The target was an immunoglobulin V-set domain-containing protein from Catarrhini.

Target sequence: MGPLSASLLIFWNSPTTAQVTIEAQPTKVSEGKDVLLLVHNLPKNIAGYIWYKGQIMDLQHYITAYTTDTEMILFGPAYSGRETVYSNASLLIQSVTKNDTGSYTIQIIKRGHRTEGVTGHYTLY

Starting minibinder: QLYKMGIFMPTKEENELILKEMKDNAKELKKLFKEFIESDDEKKETLKKLRKVVKKMSKPTRKFFDRVLDAAEQGSSAADFYVVKLEKLQ

The two are predicted to dock like this:
């Protein structure tokens, strides 16, 4: 087990909170291939998902959104035309380019007037 | 082509109008969606106010929000989602 493995284990098993985690399939993606970002530990009672390019959750980084029970999609300014969001929150990025590298953030909106935003992050290289 | 109740997905042009009108009206829409969520005995009147605001918007945006409001009237969590979404547009 190398130093990088120890860092990944610490991140994966943070003892302070239950968090959503994101897994890329495949784990390594080549330019021109597809990658699926799977979301684990989804909470109950979800109203919808918002995906962002980067770590800032604002309009400029907004890629796409999905509302679960109305089944509606709305694209944002960061949408490249190659992203697809699914009902299970996963994000497919087709034909990956260098512009797709960097971090991705999911914001999960729960039912109720409380905005209990749950977030997850992934960095595509 | 087999047609079923599917995902609502606007065209590029429709999506641009929806985002623009959502942003331009974000403060008022957020207020009304929040009122809808927070009050059981005023939901019907708040829904009427929401439909009046939406009626003034472009056809693509009316179609988008009418689906949201129809679902919310029937108990869907769509209103919860749009409170958060509209906050991000302010």
């Amino acid at each position: 087990m190398g130093p990088l493995s120890a860092s990944l284990l610490i991140f994966w098993n943070s003892p302070t909170t239950a968090q959503v985690t994101i897994e890329a399939q495949p784990t390594k993606v080549s330019e021109g291939k597809d990658v699926l970002l799977l979301v684990h530990n989804l909470p109950k009672n979800i109203a919808g998902y918002i995906w962002y390019k980067g770590q800032i959750m604002d309009l400029q980084h907004y890629i796409t959104a999905y509302t679960t029970d109305t089944e509606m999609i709305l694209f944002g300014p960061a949408y490249s035309g190659r992203e697809t969001v699914y009902s299970n929150a996963s994000l497919l990025i087709q034909s990956v380019t260098k512009n797709d590298t960097g971090s991705y953030t999911i914001q999960i909106i729960k039912r109720g007037h409380r905005t209990e935003g749950v977030t997850g992050h992934y960095t595509l290289y | 082509q087999l047609y079923k109740m599917g995902i609502f997905m606007p065209t590029k042009e429709e999506n641009e109008l929806i985002l623009k009108e959502m942003k331009d009206n974000a403060k008022e829409l957020k207020k009304l969606f929040k009122e809808f969520i927070e009050s059981d005995d005023e939901k019907k009147e708040t829904l009427k106010k929401l439909r009046k605001v939406v009626k003034k918007m472009s056809k693509p945006t009316r179609k988008f929000f009418d689906r949201v409001l129809d679902a919310a009237e029937q108990g869907s969590s769509a209103a919860d989602f749009y409170v958060v979404k509209l906050e991000k547009l302010q």

All structures and binding changes here were computed predictions, not lab measurements.

The first candidate made two mutations in the binder, Ser76→Asn and Val84→Tyr. Ser76 sat in a loop against the target's Asp69, while Val84, on helix 4, touched target Ile109 and Thr115. Swapping in the pair left a weaker predicted binder. Asn76 kept its contact, and Tyr84 reached further, meeting target Ile50 and hydrogen-bonding to Gln107. These added contacts did not explain the loss.

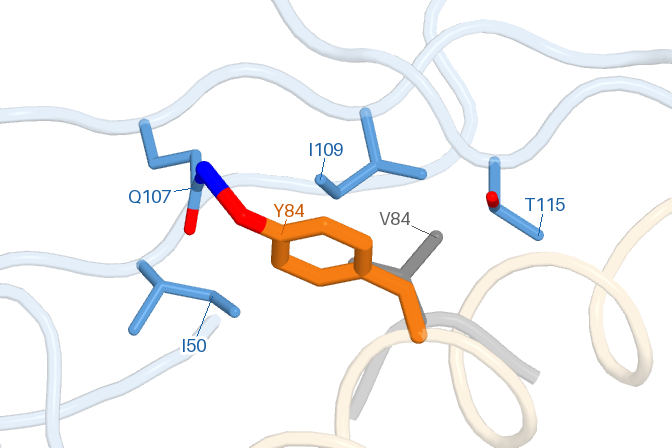
Val84→Tyr, with the old side chain in gray, the new one in orange, and target Ile50, Gln107, Ile109 and Thr115 in blue. Dashes in these pictures mark polar contacts in a single prediction; the discussion ignores those that don't recur across predictions.

Next came Phe8→Gln, Phe64→Trp and Tyr82→Ile. The loop residue Phe8 formed backbone hydrogen bonds with target Glu71 and Ile73 and leaned on Met72. Phe64, on helix 3, touched target Met72 and Leu74, and Tyr82, on helix 4, met target Thr67. The modelled interaction suffered badly, and the binder could not be placed reliably. Reshaping three aromatic contacts at once probably disrupted the fit against the target's strands.

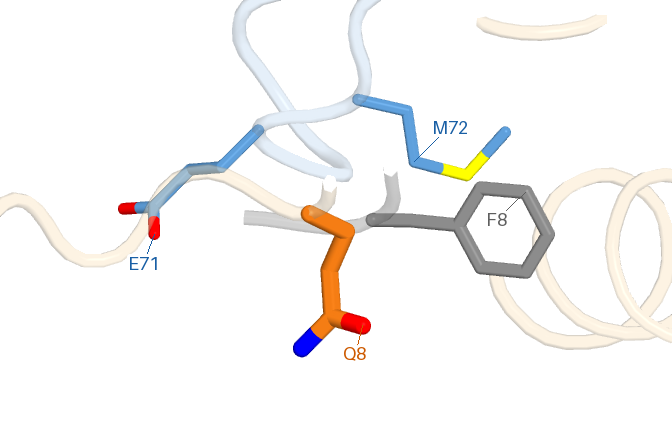
Phe8→Gln beside target Glu71 and Met72.

Another candidate combined Glu38→Tyr on helix 1 with Ala78→Asp and Asp80→Glu on helix 4. Glu38 had grazed target His113, and Ala78 target Asp69 and Thr70. Asp80 lay against target Arg111 and bonded to the Gly112 backbone. The predicted outcome was a gain of affinity, making this the incumbent.

Tyr38 rested on target His113, and Glu80 kept the backbone bond. Asp78 formed a salt bridge with target Arg111 and hydrogen bonds to Thr70 and the Asp69 backbone. These gains may have outweighed the like charge of target Asp69 and its lost bonds to binder Ser77, though no mutation could be credited alone.

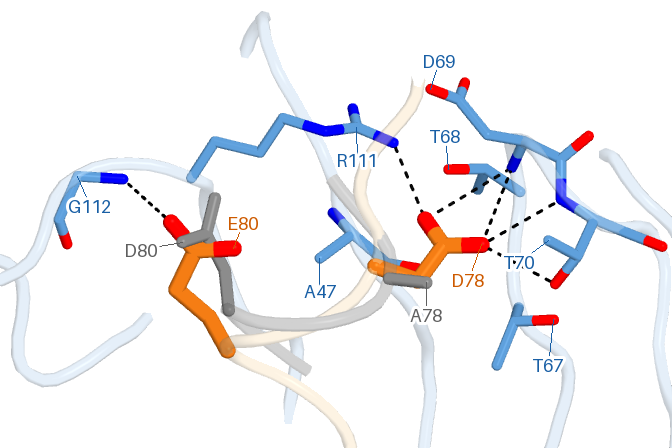
Asp80→Glu and Ala78→Asp among target Asp69, Thr70, Arg111 and Gly112.

Asp78→Phe then replaced the aspartate that linked target Thr70 and Arg111. Swapped into the incumbent, it sharply impaired predicted binding. The ring lay against target Ala47, Asp69 and Thr70, but the hydrogen bonds and salt bridge were gone. A large hydrophobic group seemed a poor match for this polar loop.

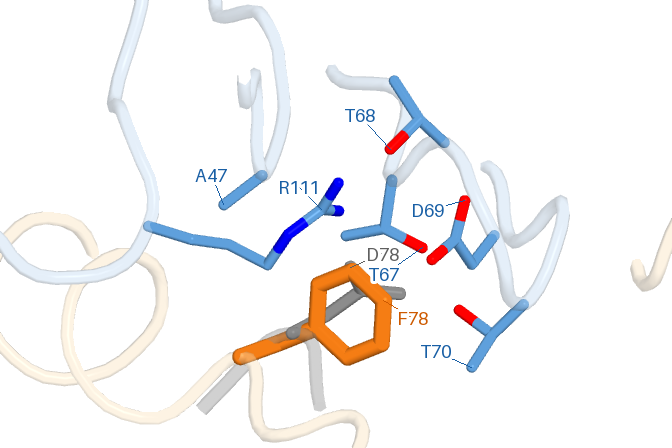
Asp78→Phe with target Ala47, Asp69, Thr70 and Arg111.

The next candidate carried Pro10→Phe, Asp78→Thr and Phe81→Gln. Pro10, in a loop, brushed target Ile73 and Phe75, and Asp78 held its polar network. Phe81, on helix 4, covered target Ala47, Gly48, Ile50, Ala65 and Thr67. In terms of predicted binding, this was a long step backward, with no dependable placement on the target. Putting polar glutamine over that largely nonpolar patch was one plausible cause, although the other mutations may have contributed.

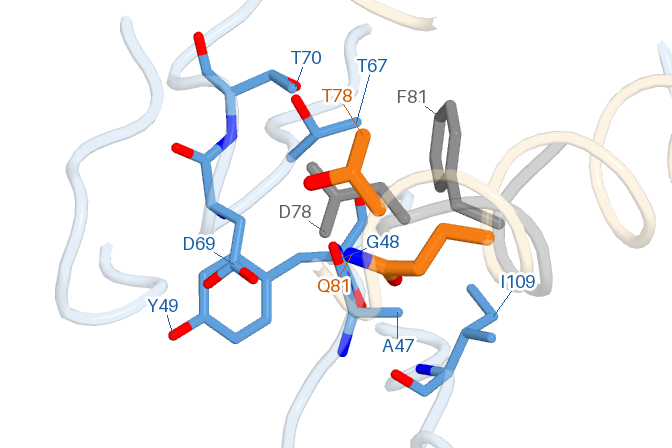
Phe81→Gln and Asp78→Thr, laid onto the earlier design's pose, near target Ala47, Gly48, Thr67 and Thr70.

Met22→Gln, Glu80→Asp and Tyr82→Phe followed. Met22, on helix 1, touched target Leu74, Glu80 met target Arg111 and Gly112, and Tyr82 rested on target Thr67. When introduced together, they greatly impaired modelled binding. Asp80 kept the same partners and Phe82 added target Met72, but Gln22 found no lasting contact, and binder Ile18 and Leu19 also left target Leu74. A polar residue may have unsettled this hydrophobic face of helix 1.

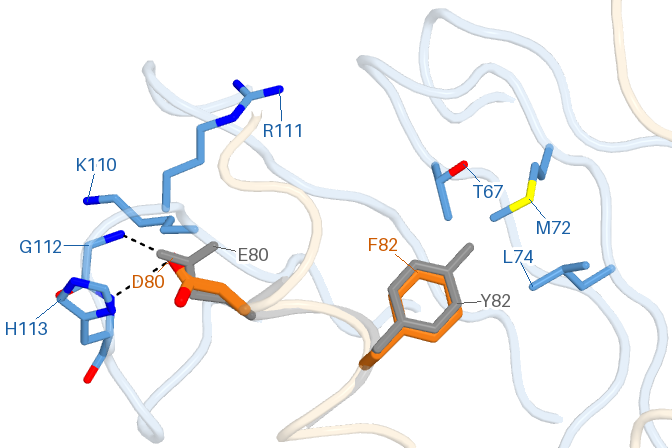
Glu80→Asp and Tyr82→Phe with target Thr67, Met72, Arg111 and Gly112.

On helix 3, Phe64→Trp was paired with Arg67→Gln. Both original residues touched target Met72; Phe64 also met target Leu74, and Arg67 bonded to the target's Thr70 backbone. The swap was expected to leave a much weaker binder, and no trustworthy bound arrangement emerged. Both candidates containing Trp64 had now fared this way, suggesting too little room for the larger ring, though it was never tested alone.

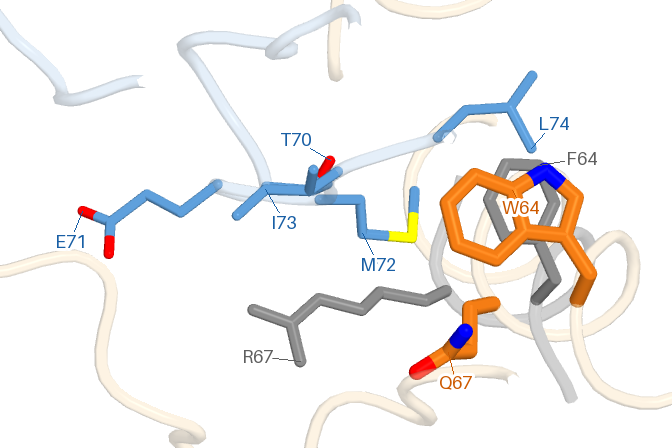
Phe64→Trp and Arg67→Gln along target Thr70 through Leu74.

Ile7→Gly, Leu19→Ile and Asp78→Ala came next. Ile7, in a loop, touched target Ile73, Leu19 on helix 1 touched target Leu74, and Asp78 paired with target Arg111. The computed interaction suffered heavily. Gly7 made a backbone bond to target Glu71 and Ile19 kept its partner, but Ala78 only skimmed target Thr70, and binder Phe81 and Tyr82 lost target Thr67. Helix 4 may have loosened, or the branched isoleucine may have suited helix 1 less well.

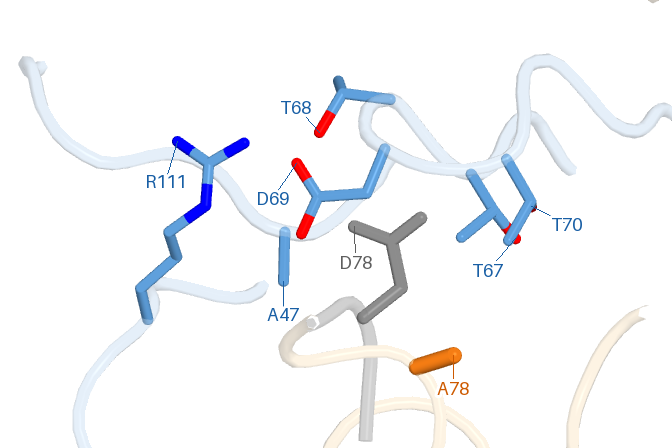
Asp78→Ala near target Thr67, Asp69, Thr70 and Arg111.

A related candidate joined Ile7→Gly and Asp78→Ala to Lys85→Tyr, replacing a helix 4 lysine that lay against target Tyr62. The predicted outcome was essentially no change in affinity, so the incumbent stayed. The binder shifted, and Ala78 again lacked the polar bonds, but Tyr85 touched target Leu59, Tyr62 and Leu74 and hydrogen-bonded to Tyr62. The tyrosine may have offset losses elsewhere, though retaining Leu19 could also have mattered.

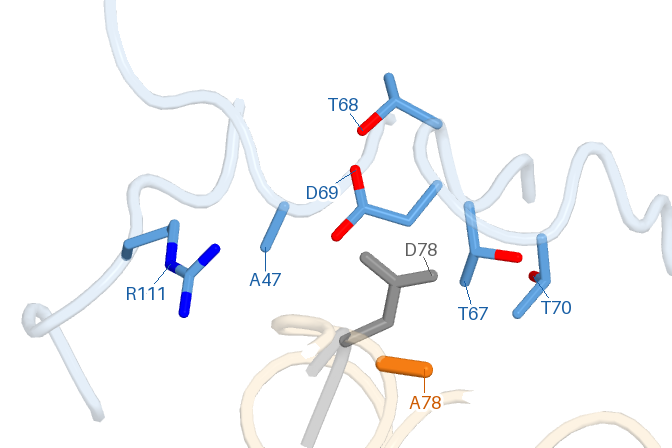
Asp78→Ala with target Ala47, Asp69, Thr70 and Arg111.

Lys88→Ala shortened a residue near the end of helix 4 that touched target Met57 and bonded to its backbone. Placed in the incumbent, it impaired predicted binding. Ala88 only grazed target Leu59, and binder Asp78 lost its salt bridge. Alanine was probably too small to hold this end of the helix against the target.

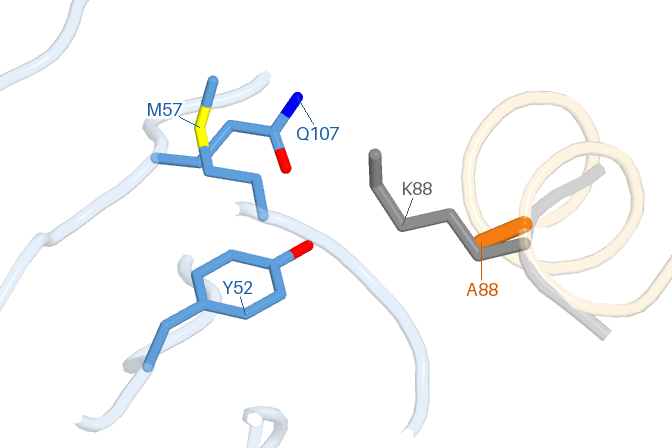
Lys88→Ala beside target Tyr52, Met57 and Gln107.

Lys88→Val replaced the same lysine, alongside Ala71→Gly on helix 3, where alanine had brushed target Thr70. For predicted binding, this was an improvement, and both mutations joined the incumbent. Gly71 remained marginal, whereas Val88 settled against target Tyr52 and Asp58 and made a backbone hydrogen bond with Leu59. The contacts pointed to valine, which offers more nonpolar surface than alanine, but its effect was not isolated.

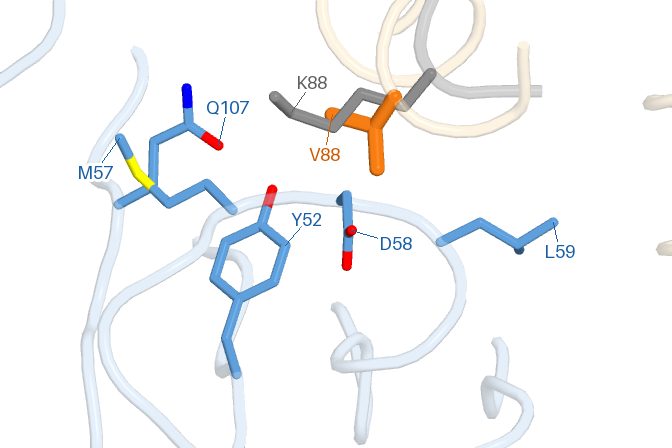
Lys88→Val with target Tyr52, Met57, Asp58 and Leu59.

Lys85→Tyr then returned alone. In this incumbent, Lys85 touched target Tyr62, Ala65 and Leu74 and hydrogen-bonded to Tyr62. When introduced, the mutation improved modelled binding and was carried forward. Tyr85 preserved those contacts and added target Ile50. Its ring likely filled the hydrophobic surface better than a flexible, charged lysine, while its hydroxyl could still supply a hydrogen bond.

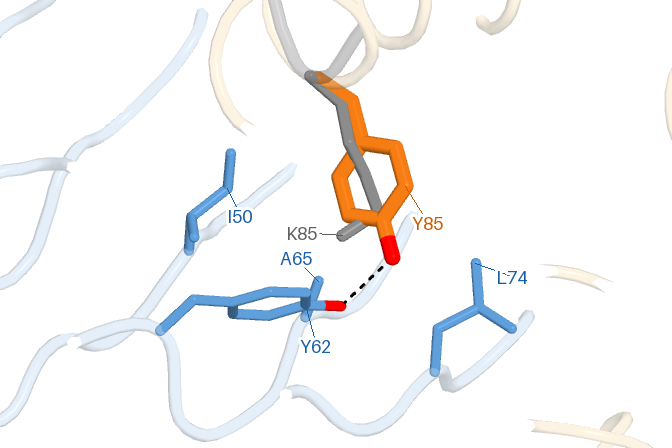
Lys85→Tyr among target Ile50, Tyr62, Ala65 and Leu74.

Two loop mutations followed, Ile7→Gly and Glu42→Asp. Ile7 touched target Ile73, while Glu42 had no consistent partner. Swapping them in left an about equally good predicted binder, and neither was kept. Asp42 stayed out of the interface, and Gly7 traded side-chain packing for a backbone bond to target Glu71, perhaps an even exchange.

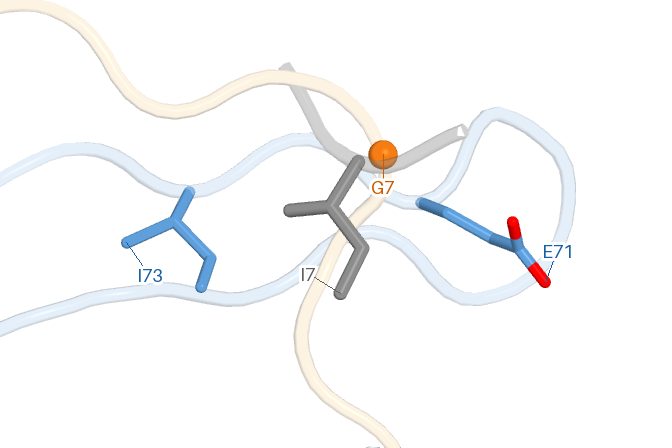
Ile7→Gly beside target Glu71 and Ile73.

Ile7→Gly was also tried with Tyr82→Phe, changing the residues that met target Ile73 and Thr67, respectively. The computed interaction was largely unaffected, and the incumbent stood. Gly7 merely brushed target Glu71, while Phe82 kept target Thr67 and added Leu74. Neither the Ile7 side chain nor the Tyr82 hydroxyl appeared essential.

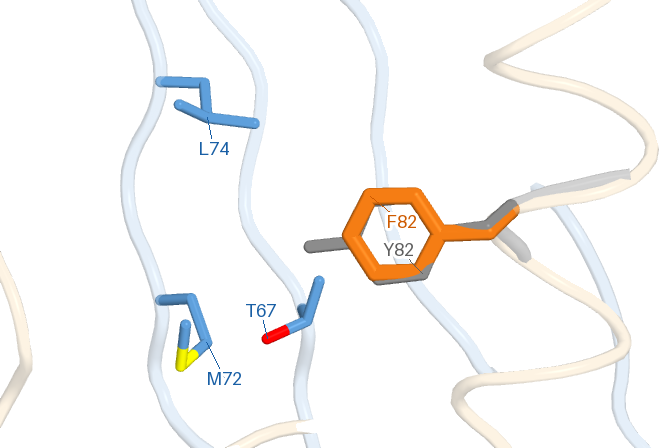
Tyr82→Phe with target Thr67, Met72 and Leu74.

Arg67→Lys altered the helix 3 residue that lay on target Met72 and bonded to the Thr70 backbone. The prediction was no appreciable change in affinity, and arginine stayed. Lys67 lost the hydrogen bond but kept the packing, suggesting that a long, positively charged side chain sufficed here.

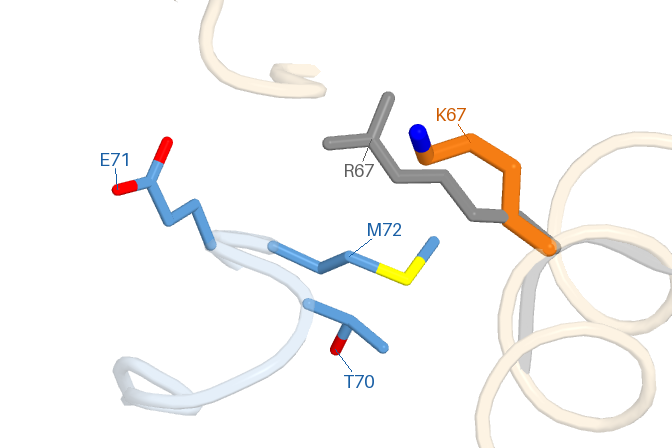
Arg67→Lys near target Thr70, Glu71 and Met72.

One position along, Val68→Arg replaced another contact with target Met72. In the incumbent, it severely impaired predicted binding. Arg68 scarcely reached target Thr70, and binder Phe8 lost its backbone bonds to target Glu71 and Ile73. A bulky charge in this hydrophobic spot probably pried the binder's loop away from the target strand.

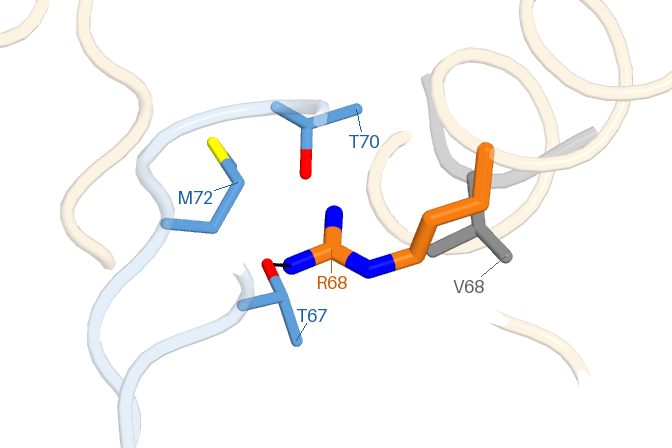
Val68→Arg with target Thr67, Thr70 and Met72.

Lys23→Ile and Val88→Leu came together. Lys23, on helix 1, touched target Leu59, while Val88 met target Tyr52 and Asp58 and bonded to the Leu59 backbone. In modelled binding, this was neither a gain nor a loss, and the incumbent remained. Ile23 made no stable contact. Leu88 lost the backbone bond but spread onto target Ile50, Leu59 and Tyr62, as binder Tyr85 gave up target Ile50 and Ala65. The larger residue seemed mainly to redistribute the packing.

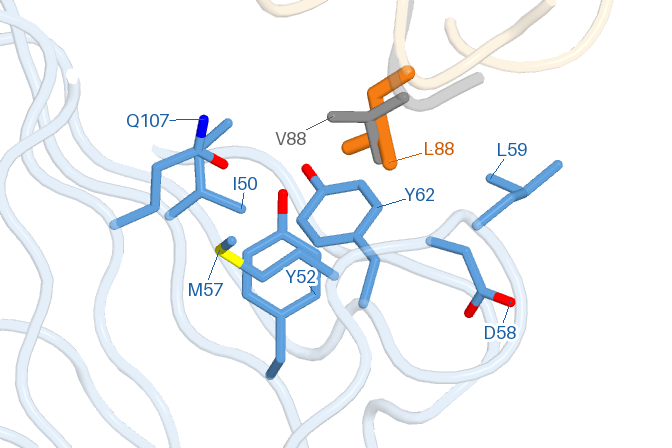
Val88→Leu among target Ile50, Tyr52, Asp58, Leu59 and Tyr62.

The best design overall carried Glu38→Tyr, Ala71→Gly, Ala78→Asp, Asp80→Glu, Lys85→Tyr and Lys88→Val. It was predicted to bind far better than the start, with a confidently modelled interface.

Final sequence: QLYKMGIFMPTKEENELILKEMKDNAKELKKLFKEFIYSDDEKKETLKKLRKVVKKMSKPTRKFFDRVLDGAEQGSSDAEFYVVYLEVLQ

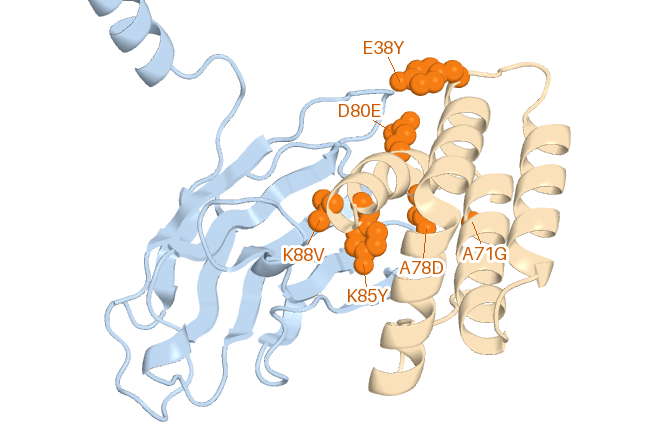
The final complex, with the target in pale blue, the binder in pale orange and the mutated side chains as orange spheres.

The predictions favored a binder with an aromatic and hydrophobic face on helix 4: Phe81 over target Ala47, Gly48 and Ile50, Tyr85 against target Tyr62 and Leu74, and valine or leucine at 88 beside target Tyr52. Tyr85 was the only gain traced to a single mutation. Near the helix's other end they favored polar partners for the target's loops, with Asp78 bonding to target Thr70 and Glu80 beside target Arg111 and Gly112. The Asp78 salt bridge was absent from the final model, so hydrogen bonding may have mattered more.

Along the target strand from Glu71 to Phe75, the predictions favored preserving the binder's Phe8 backbone pairing and the hydrophobic Phe64 and Val68. Binder position 7 tolerated glycine, 67 lysine and 82 phenylalanine. The clearest things to avoid were arginine at 68, phenylalanine at 78 and alanine at 88. Tryptophan at 64, tyrosine at 84 and glutamine at 8, 22 or 81 were also suspect, though each was seen only alongside other mutations.